The target was a bacterial enoyl-CoA hydratase: MTRFDSYRDAFPNARLTRKPNGVLEIALHTEGGKLVFNGHTHEQFVDLFHAVGEDRETRVVVLTGTGDAFMDAISPEGFDFFSPLGYDKILREGRKVLTNILDVEVPMITALYCCTANMRC

The starting nanobody, numbered sequentially along its chain, was: QVQLVETGGGLVQAGGSLRLSCATSGFDSNLYMQGWYRQAPGKERELVASIFSNGQMLYADSVKGRFTISRDNAKNTISLEMNSLKPDDTAVYYCNIISFFIFMSQNWGQGTQVTVSS

Modelled complex:
């Protein structure tokens, strides 16, 4: 069992593929289509990039979307904007995602094809 | 840079109506939430209504059925139609845009006063 095997299927909104040459491909998706960003993905990405950063067998990360856009839209599901605890969780998760991305100590490449500056096609 | 300008506040009698507008400029992200907040004297700023980039809307329980948020992408404006106004709706109303790319970054307008007399 490799480190990758421990997390490869742990993330419903990220399809992970390990190449023999040490490339990790992360394809963000919602049910196989364009990613819908919401509170569930916001929380999930904290753990995703932590697991990626802890995987010392990775040499390069390729991060991409699915379909004709990197992200489709933001929806309110999974966020709580009406309580202090919900707001604190959102801010804490945002800081942790950034920290965990910066702790990925290998090159990370974003593959965008048709959706240029505004993340849409 | 993002600029937000609220208009449409004023004095109105209980049961009356107002329509607030918020013009935006300098904003070029589709990963956002736009919304209206309010702050009464001595109280915390609270969310009143929001609209997400996917078109879904949220309302505070205290305004459901009375307030309607809408967005006009061609004019880069959001609006808040306020009906059946109550004295408890008296506050400074702020529009805001929150971007959700990794960080929440927030941009606020100067606010517009709404006063509901009994």
């Amino acid at each position: 069992m490799t480190r990758f095997d421990s997390y490869r299927d742990a993330f419903p909104n990220a399809r992970l593929t390990r190449k023999p040459n040490g490339v990790l491909e992360i394809a963000l998706h919602t049910e196989g289509g364009k990613l819908v960003f919401n509170g569930h993905t916001h929380e999930q990405f904290v753990d995703l990039f932590h697991a990626v950063g802890e995987d010392r067998e990775t040499r390069v990360v390729v991060l991409t979307g699915t379909g004709d856009a990197f992200m489709d839209a933001i929806s309110p599901e999974g966020f709580d904007f009406f309580s202090p605890l919900g707001y604190d969780k959102i801010l804490r998760e945002g800081r942790k995602v950034l920290t965990n991305i910066l702790d990925v100590e290998v090159p990370m490449i974003t593959a965008l094809y048709c959706c240029t500056a505004n993340m849409r096609c | 840079q993002v600029q937000l300008v609220e208009t449409g506040g004023g004095l109105v009698q209980a049961g009356g109506s107002l329509r607030l507008s918020c013009a935006t400029s300098g904003f070029d992200s589709n990963l956002y939430m736009q919304g209206w907040y309010r702050q009464a004297p001595g109280k915390e700023r609270e969310l009143v209504a929001s609209i997400f980039s996917n078109g879904q809307m949220l309302y505070a329980d205290s305004v459901k059925g009375r307030f309607t948020i809408s967005r006009d992408n061609a004019k880069n404006t959001i609006s808040l139609e306020m009906n059946s106004l109550k004295p408890d709706d008296t506050a400074v109303y702020y529009c805001n845009i929150i971007s959700f790319f990794i960080f929440m970054s927030q941009n606020w307008g100067q606010g517009t006063q709404v006063t509901v007399s009994s």

All structures and binding outcomes described here were computed, not measured.

## Mutant 1

Asn30Phe in CDR1, with Ile102His and Phe103Tyr in CDR3, left predicted binding about unchanged, so the starting design remained the reference. Tyr103 gained a hydrogen bond to target His42 and Phe30 met target Met119, but His102 found no steady partner. The added contacts brought no net benefit.

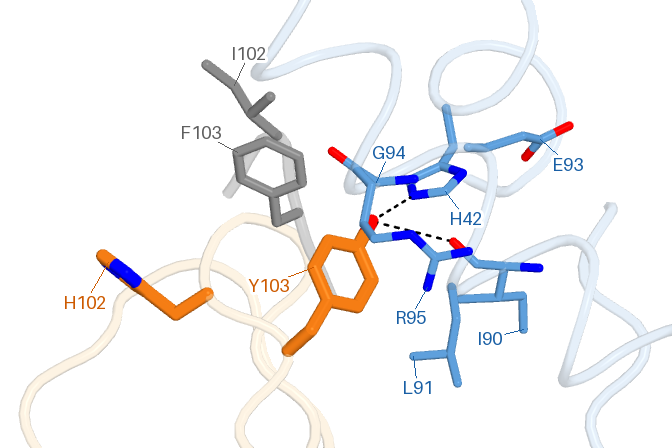
Phe103Tyr and Ile102His near target His42, Leu91 and Gly94, with the old binder laid onto the new pose (old side chains gray, new orange, target blue). Each close-up shows one of several predicted models, with close polar atoms joined by dashes; a bond that most other predictions lack is treated as absent in the text.

## Mutant 2

Phe52Leu and Tyr59Phe in CDR2, with Phe100Ile in CDR3, were predicted to destabilize the complex. No reliable pose emerged. In the reference, Phe52 and Phe100 both lay against target Ile74 and Phe81, a hydrophobic surface that smaller side chains may cover poorly.

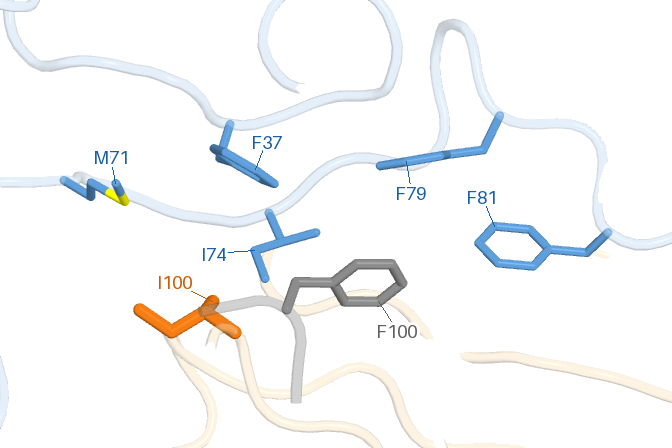
Phe100Ile laid onto the earlier pose, near target Phe37, Ile74, Phe79 and Phe81.

## Mutant 3

Gln56Glu and Met57Ile in CDR2, with Gln106Leu in CDR3, were computed to be neutral. Glu56 rested on target Pro76 as glutamine had, and the other positions made no lasting contact before or after.

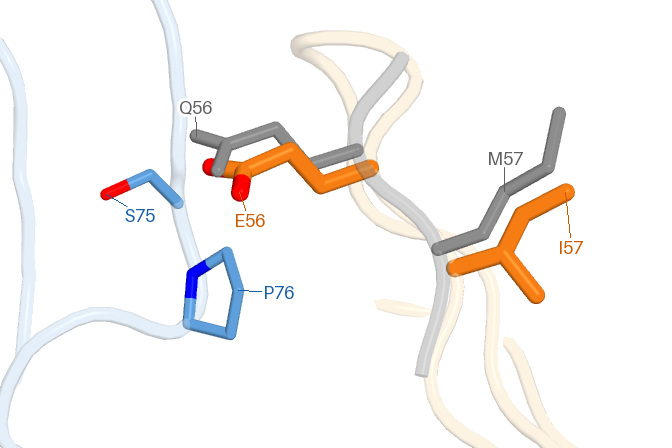
Gln56Glu and Met57Ile with target Ser75 and Pro76.

## Mutant 4

Met33Ile in CDR1 came out level in the prediction. Isoleucine kept methionine's contact with target Phe81 and added Ile74, suggesting that either hydrophobic side chain served here.

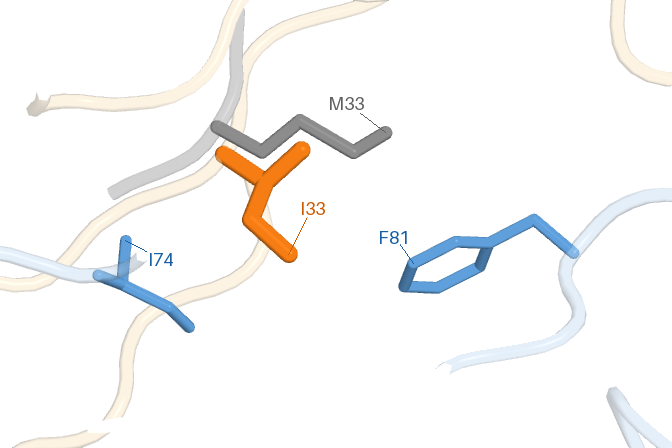
Met33Ile beside target Ile74 and Phe81.

## Mutant 5

Leu31Arg, Gln56Tyr and Ile102Phe, one in each CDR, were computed to be unfavorable. The mutant could not be placed with confidence. Leu31 had rested against target Met71, where a charge may have been unwelcome, although either new ring could also have interfered.

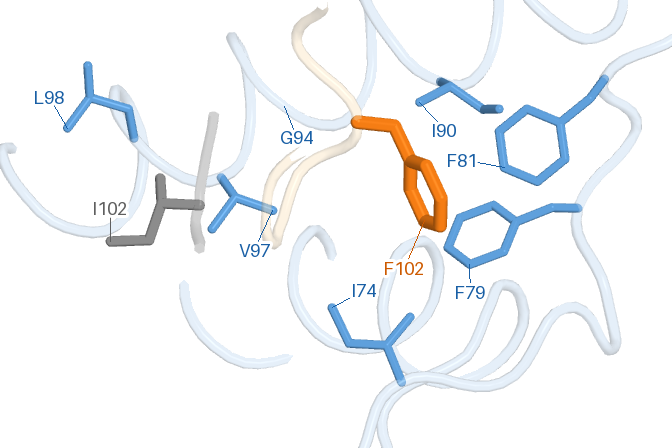
Ile102Phe laid onto the earlier pose, near target Gly94, Val97 and Leu98.

## Mutant 6

The CDR1 pair Asn30Ser and Leu31Phe made no appreciable difference to the prediction. Phe31 retained target Met71 and reached Ile74, while Ser30 gave up only glancing contacts. A ring thus appeared to be tolerated at position 31.

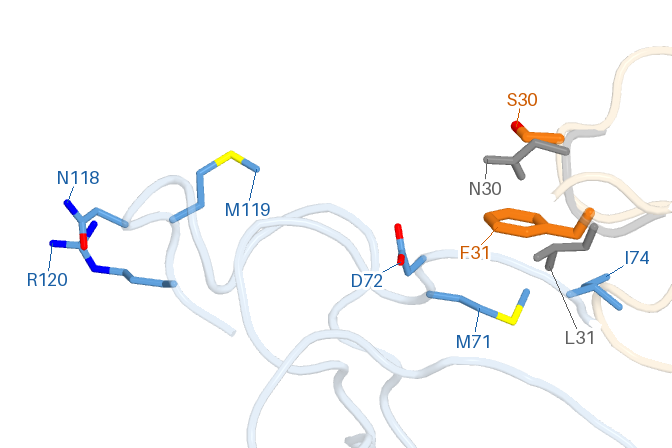
Leu31Phe and Asn30Ser near target Met71, Asp72 and Ile74.

## Mutant 7

With Phe52Ile and Tyr59His in CDR2, the nanobody came out behind in the prediction. Its pose was uncertain. Phe52 had covered target Ile74, Ser75, Pro76 and Phe81, whereas Tyr59 had only grazed target Phe82, making the loss of Phe52 the likelier cause.

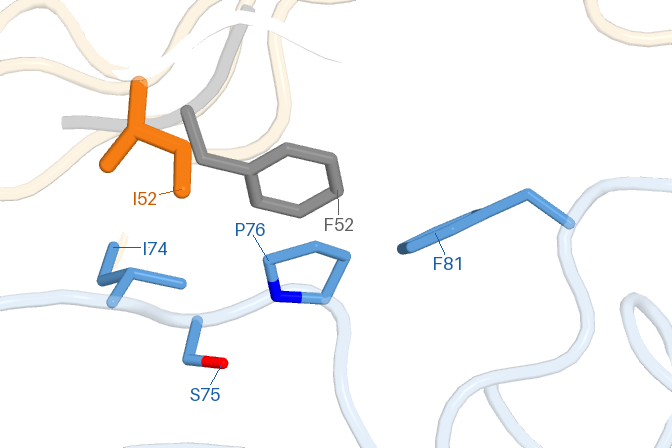
Phe52Ile with target Ile74, Ser75, Pro76 and Phe81.

## Mutant 8

Asn54Phe in CDR2 and Phe100Val in CDR3 were predicted to destabilize the complex, and gave no dependable pose. Asn54 had shared a backbone hydrogen bond with target Ile74. A bulky replacement may have disturbed that pairing, and valine probably could not span the target phenylalanines that Phe100 had reached.

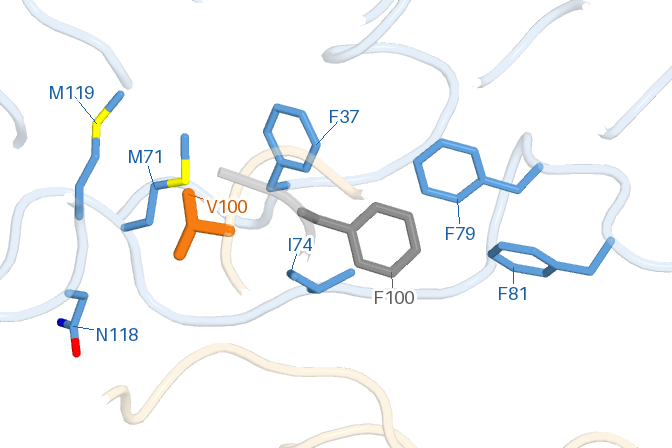
Phe100Val near target Phe37, Ile74, Phe79 and Phe81.

## Mutant 9

Leu31Tyr in CDR1 and Gln106Glu in CDR3 were predicted to stabilize the complex, and this mutant became the reference. Tyr31 kept leucine's packing against target Met71, hydrogen-bonded to its backbone and reached Ile74. Position 106, previously unengaged, now hydrogen-bonded to target Tyr87 and lay against it and Leu91. Both replacements combined packing with a polar bond, so either could have driven the gain.

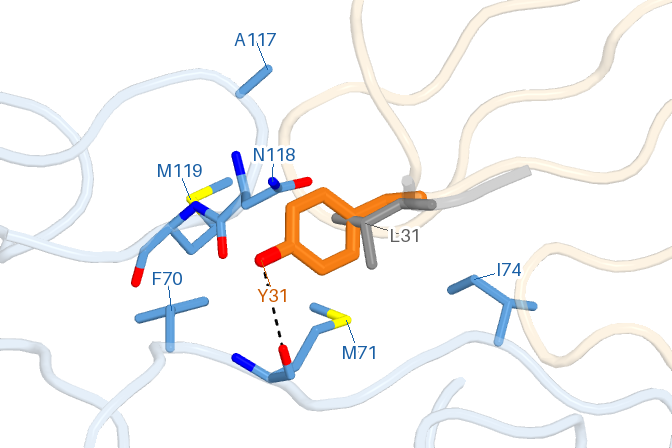
Leu31Tyr beside target Phe70, Met71 and Ile74.

## Mutant 10

Asn30Arg, Leu58Gln and Ile102Leu, one per CDR, came out ahead in the prediction and were carried forward. Position 102 moved from target Ile101 and Leu112 to Phe70. Arg30 brushed the target loop around Asp72, where asparagine had made no steady contact, and Gln58 kept target Phe82 but lost Pro76. Leucine's different branching may have suited the hydrophobic surface, though its effect was not isolated.

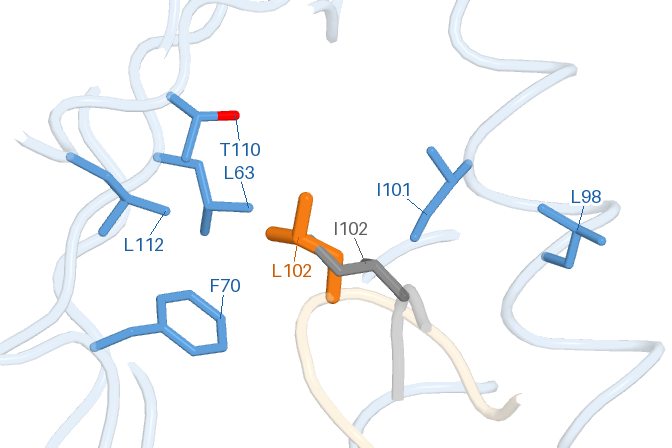
Ile102Leu among target Phe70, Ile101 and Leu112.

## Mutant 11

Phe103Gly alone, in CDR3, was computed to be favorable and entered the reference. The ring had leaned on target Leu98, whereas glycine only skimmed Gly94 and Val97 of that helix. Meanwhile, binder Phe100 gained target Ile90, and binder Leu102 gained target Ile101. Less bulk or a freer backbone probably let the loop settle against the helix.

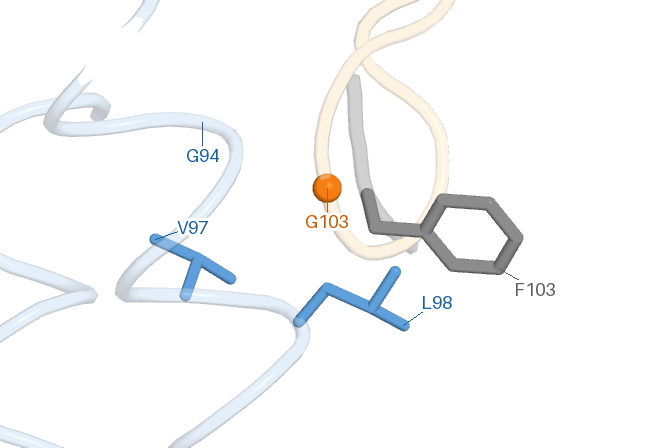
Phe103Gly beside target Gly94, Val97 and Leu98.

## Mutant 12

Tyr31Ile in CDR1 and the CDR3 reversion Leu102Ile fell far behind in the prediction. Ile31 touched more target residues than tyrosine had, while Ile102 lost target Phe70 and binder Ser53 lost its backbone pairing with target Ile74. The wider contact apparently did not compensate.

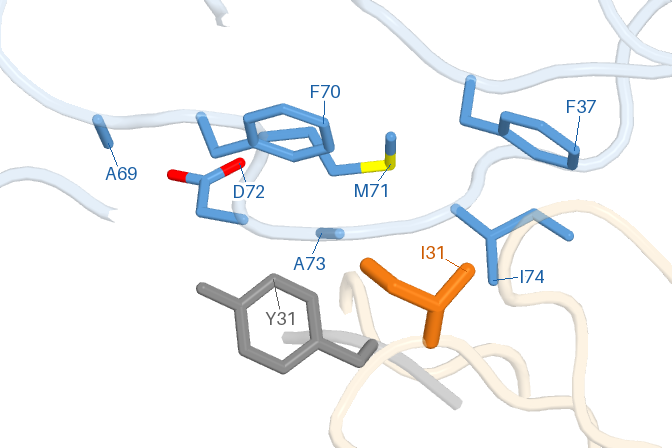
Tyr31Ile near target Phe37, Met71, Asp72, Ala73 and Ile74.

## Mutant 13

Phe100Trp in CDR3 was computed to be unfavorable. Tryptophan hydrogen-bonded to target His42 and exchanged target Ile90 for Phe81. However, binder Phe101 and Leu102 lost target Phe70 and Ile101, respectively, suggesting that the larger ring displaced its neighbors.

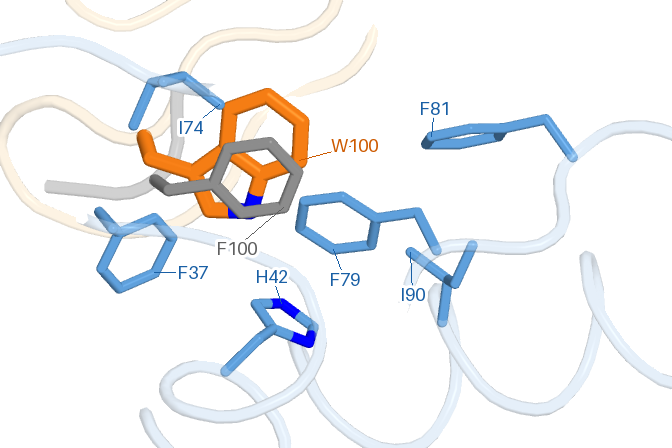
Phe100Trp among target Phe37, His42, Phe81 and Ile90.

## Mutant 14

Asp28Asn in CDR1, with Phe100Tyr and Gly103Leu in CDR3, was predicted to destabilize the complex severely. The pose shifted: Tyr100 lost target His42, Phe79 and Ile90, while Leu103 settled on target Ile90 and Leu91. A hydroxyl in a largely nonpolar site, renewed bulk at position 103, or both may have been responsible.

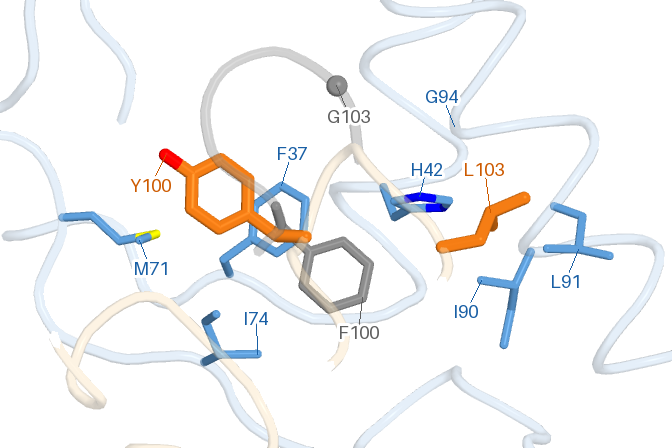
Phe100Tyr and Gly103Leu with target Phe37, His42, Ile90 and Leu91.

## Mutant 15

The single CDR2 replacement Ser53Asp was computed to be highly unfavorable. Aspartate still hydrogen-bonded to the backbone of target Ile74, but binder residues 53 and 54 both lost their own backbone bonds to it. The larger, charged side chain probably prevented the two loops from pairing closely.

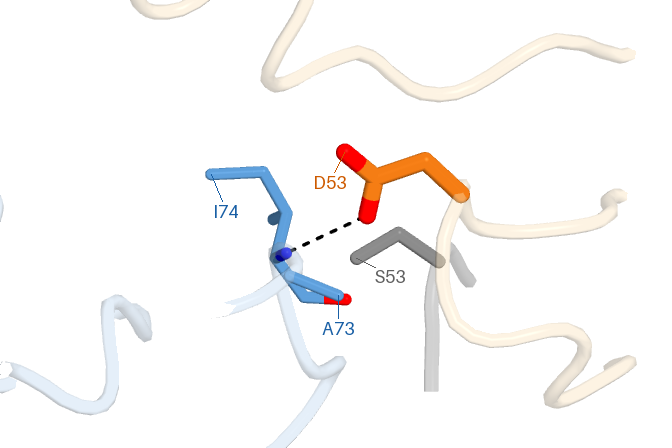
Ser53Asp beside target Ala73 and Ile74.

## Mutant 16

Together, Ile98Leu and Phe101Met in CDR3 came out far behind in the prediction. Leu98 kept target Phe81 and added Tyr87, but Met101 retained neither of the ring's contacts with target Phe70 and Leu112. That lost packing was the more plausible cause.

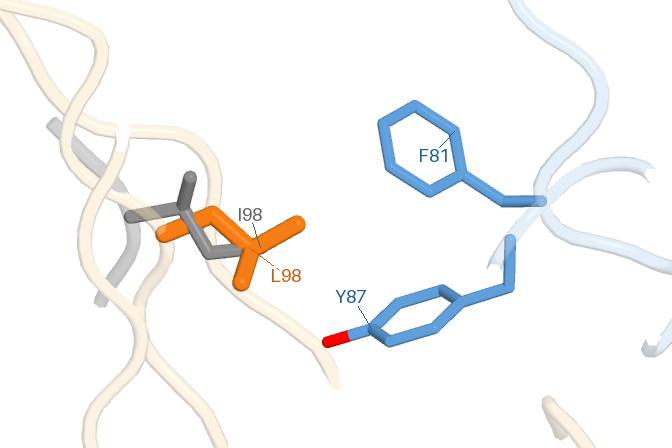
Ile98Leu with target Phe81 and Tyr87.

## Mutant 17

Asp28Gly in CDR1 and Leu102Gly in CDR3 were predicted to destabilize the complex greatly. Asp28 had hardly met the target, whereas Leu102 had bridged target Phe70 and Ile101. Glycine lost both contacts, and binder Phe100 left target Phe37 and His42, consistent with a loosened loop.

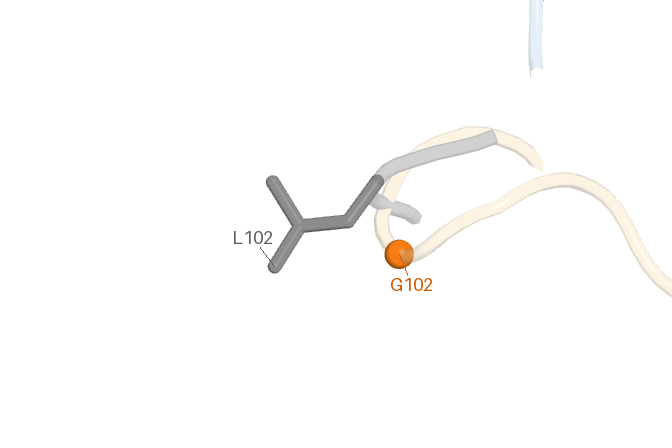
Leu102Gly with the old binder laid onto the new pose and no target residue close enough to draw.

## Mutant 18

Tyr32Val, Phe52Ala and Phe100Arg, spread over the three CDRs, were computed to be strongly unfavorable. No trustworthy pose was found. Tyr32 had only brushed target Ile74, so the cost more likely came from removing both phenylalanines and bringing a charge to a hydrophobic site.

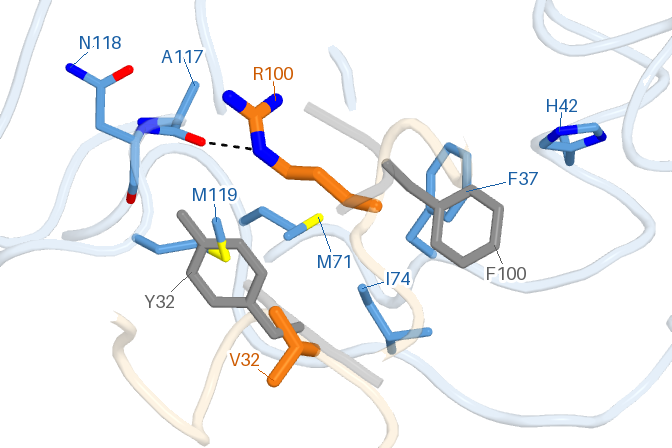
Phe100Arg and Tyr32Val near target Phe37, His42, Met71 and Ile74.

## What the predictions favored

The best design was mutant 11, far ahead of the start in the prediction. It carried Asn30Arg, Leu31Tyr, Leu58Gln, Ile102Leu, Phe103Gly and Gln106Glu: QVQLVETGGGLVQAGGSLRLSCATSGFDSRYYMQGWYRQAPGKERELVASIFSNGQMQYADSVKGRFTISRDNAKNTISLEMNSLKPDDTAVYYCNIISFFLGMSENWGQGTQVTVSS

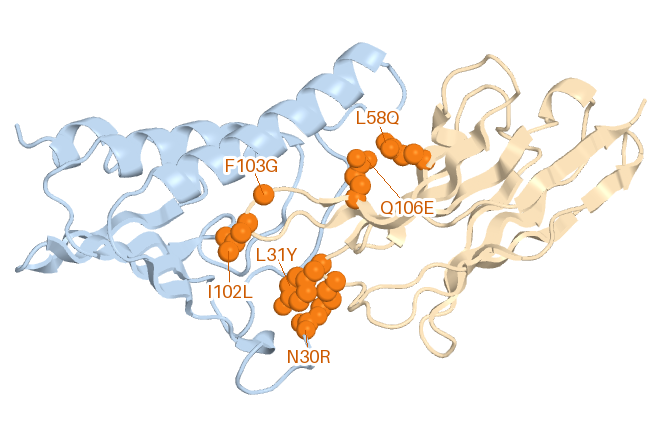
The final complex, with the target pale blue, the binder pale orange and side chains that differ from the start as orange spheres.

The predictions favored a mainly hydrophobic interface. Binder Phe52 covered the target loop from Ile74 to Phe81, and binder Phe100 lay between that loop and target Phe37, His42 and Ile90. Binder Phe101 and Leu102 shared target Phe70, and glycine did best at the adjacent position 103. Polar contacts completed the fit: a small serine at 53 and Asn54 paired with the backbone of target Ile74, and Glu106 bonded to target Tyr87. Glu106 was favored jointly with Tyr31, which lay on target Met71.

The clearest replacements to avoid, each tested alone, were aspartate at binder position 53 and tryptophan at 100. Every mutant that replaced Phe52, Phe100, Phe101 or Leu102 was also computed to be unfavorable, although most carried other replacements. Extra contacts alone did not ensure a gain: the predictions favored side chains that preserved the CDR2 backbone pairing and left the hydrophobic residues of CDR3 seated together.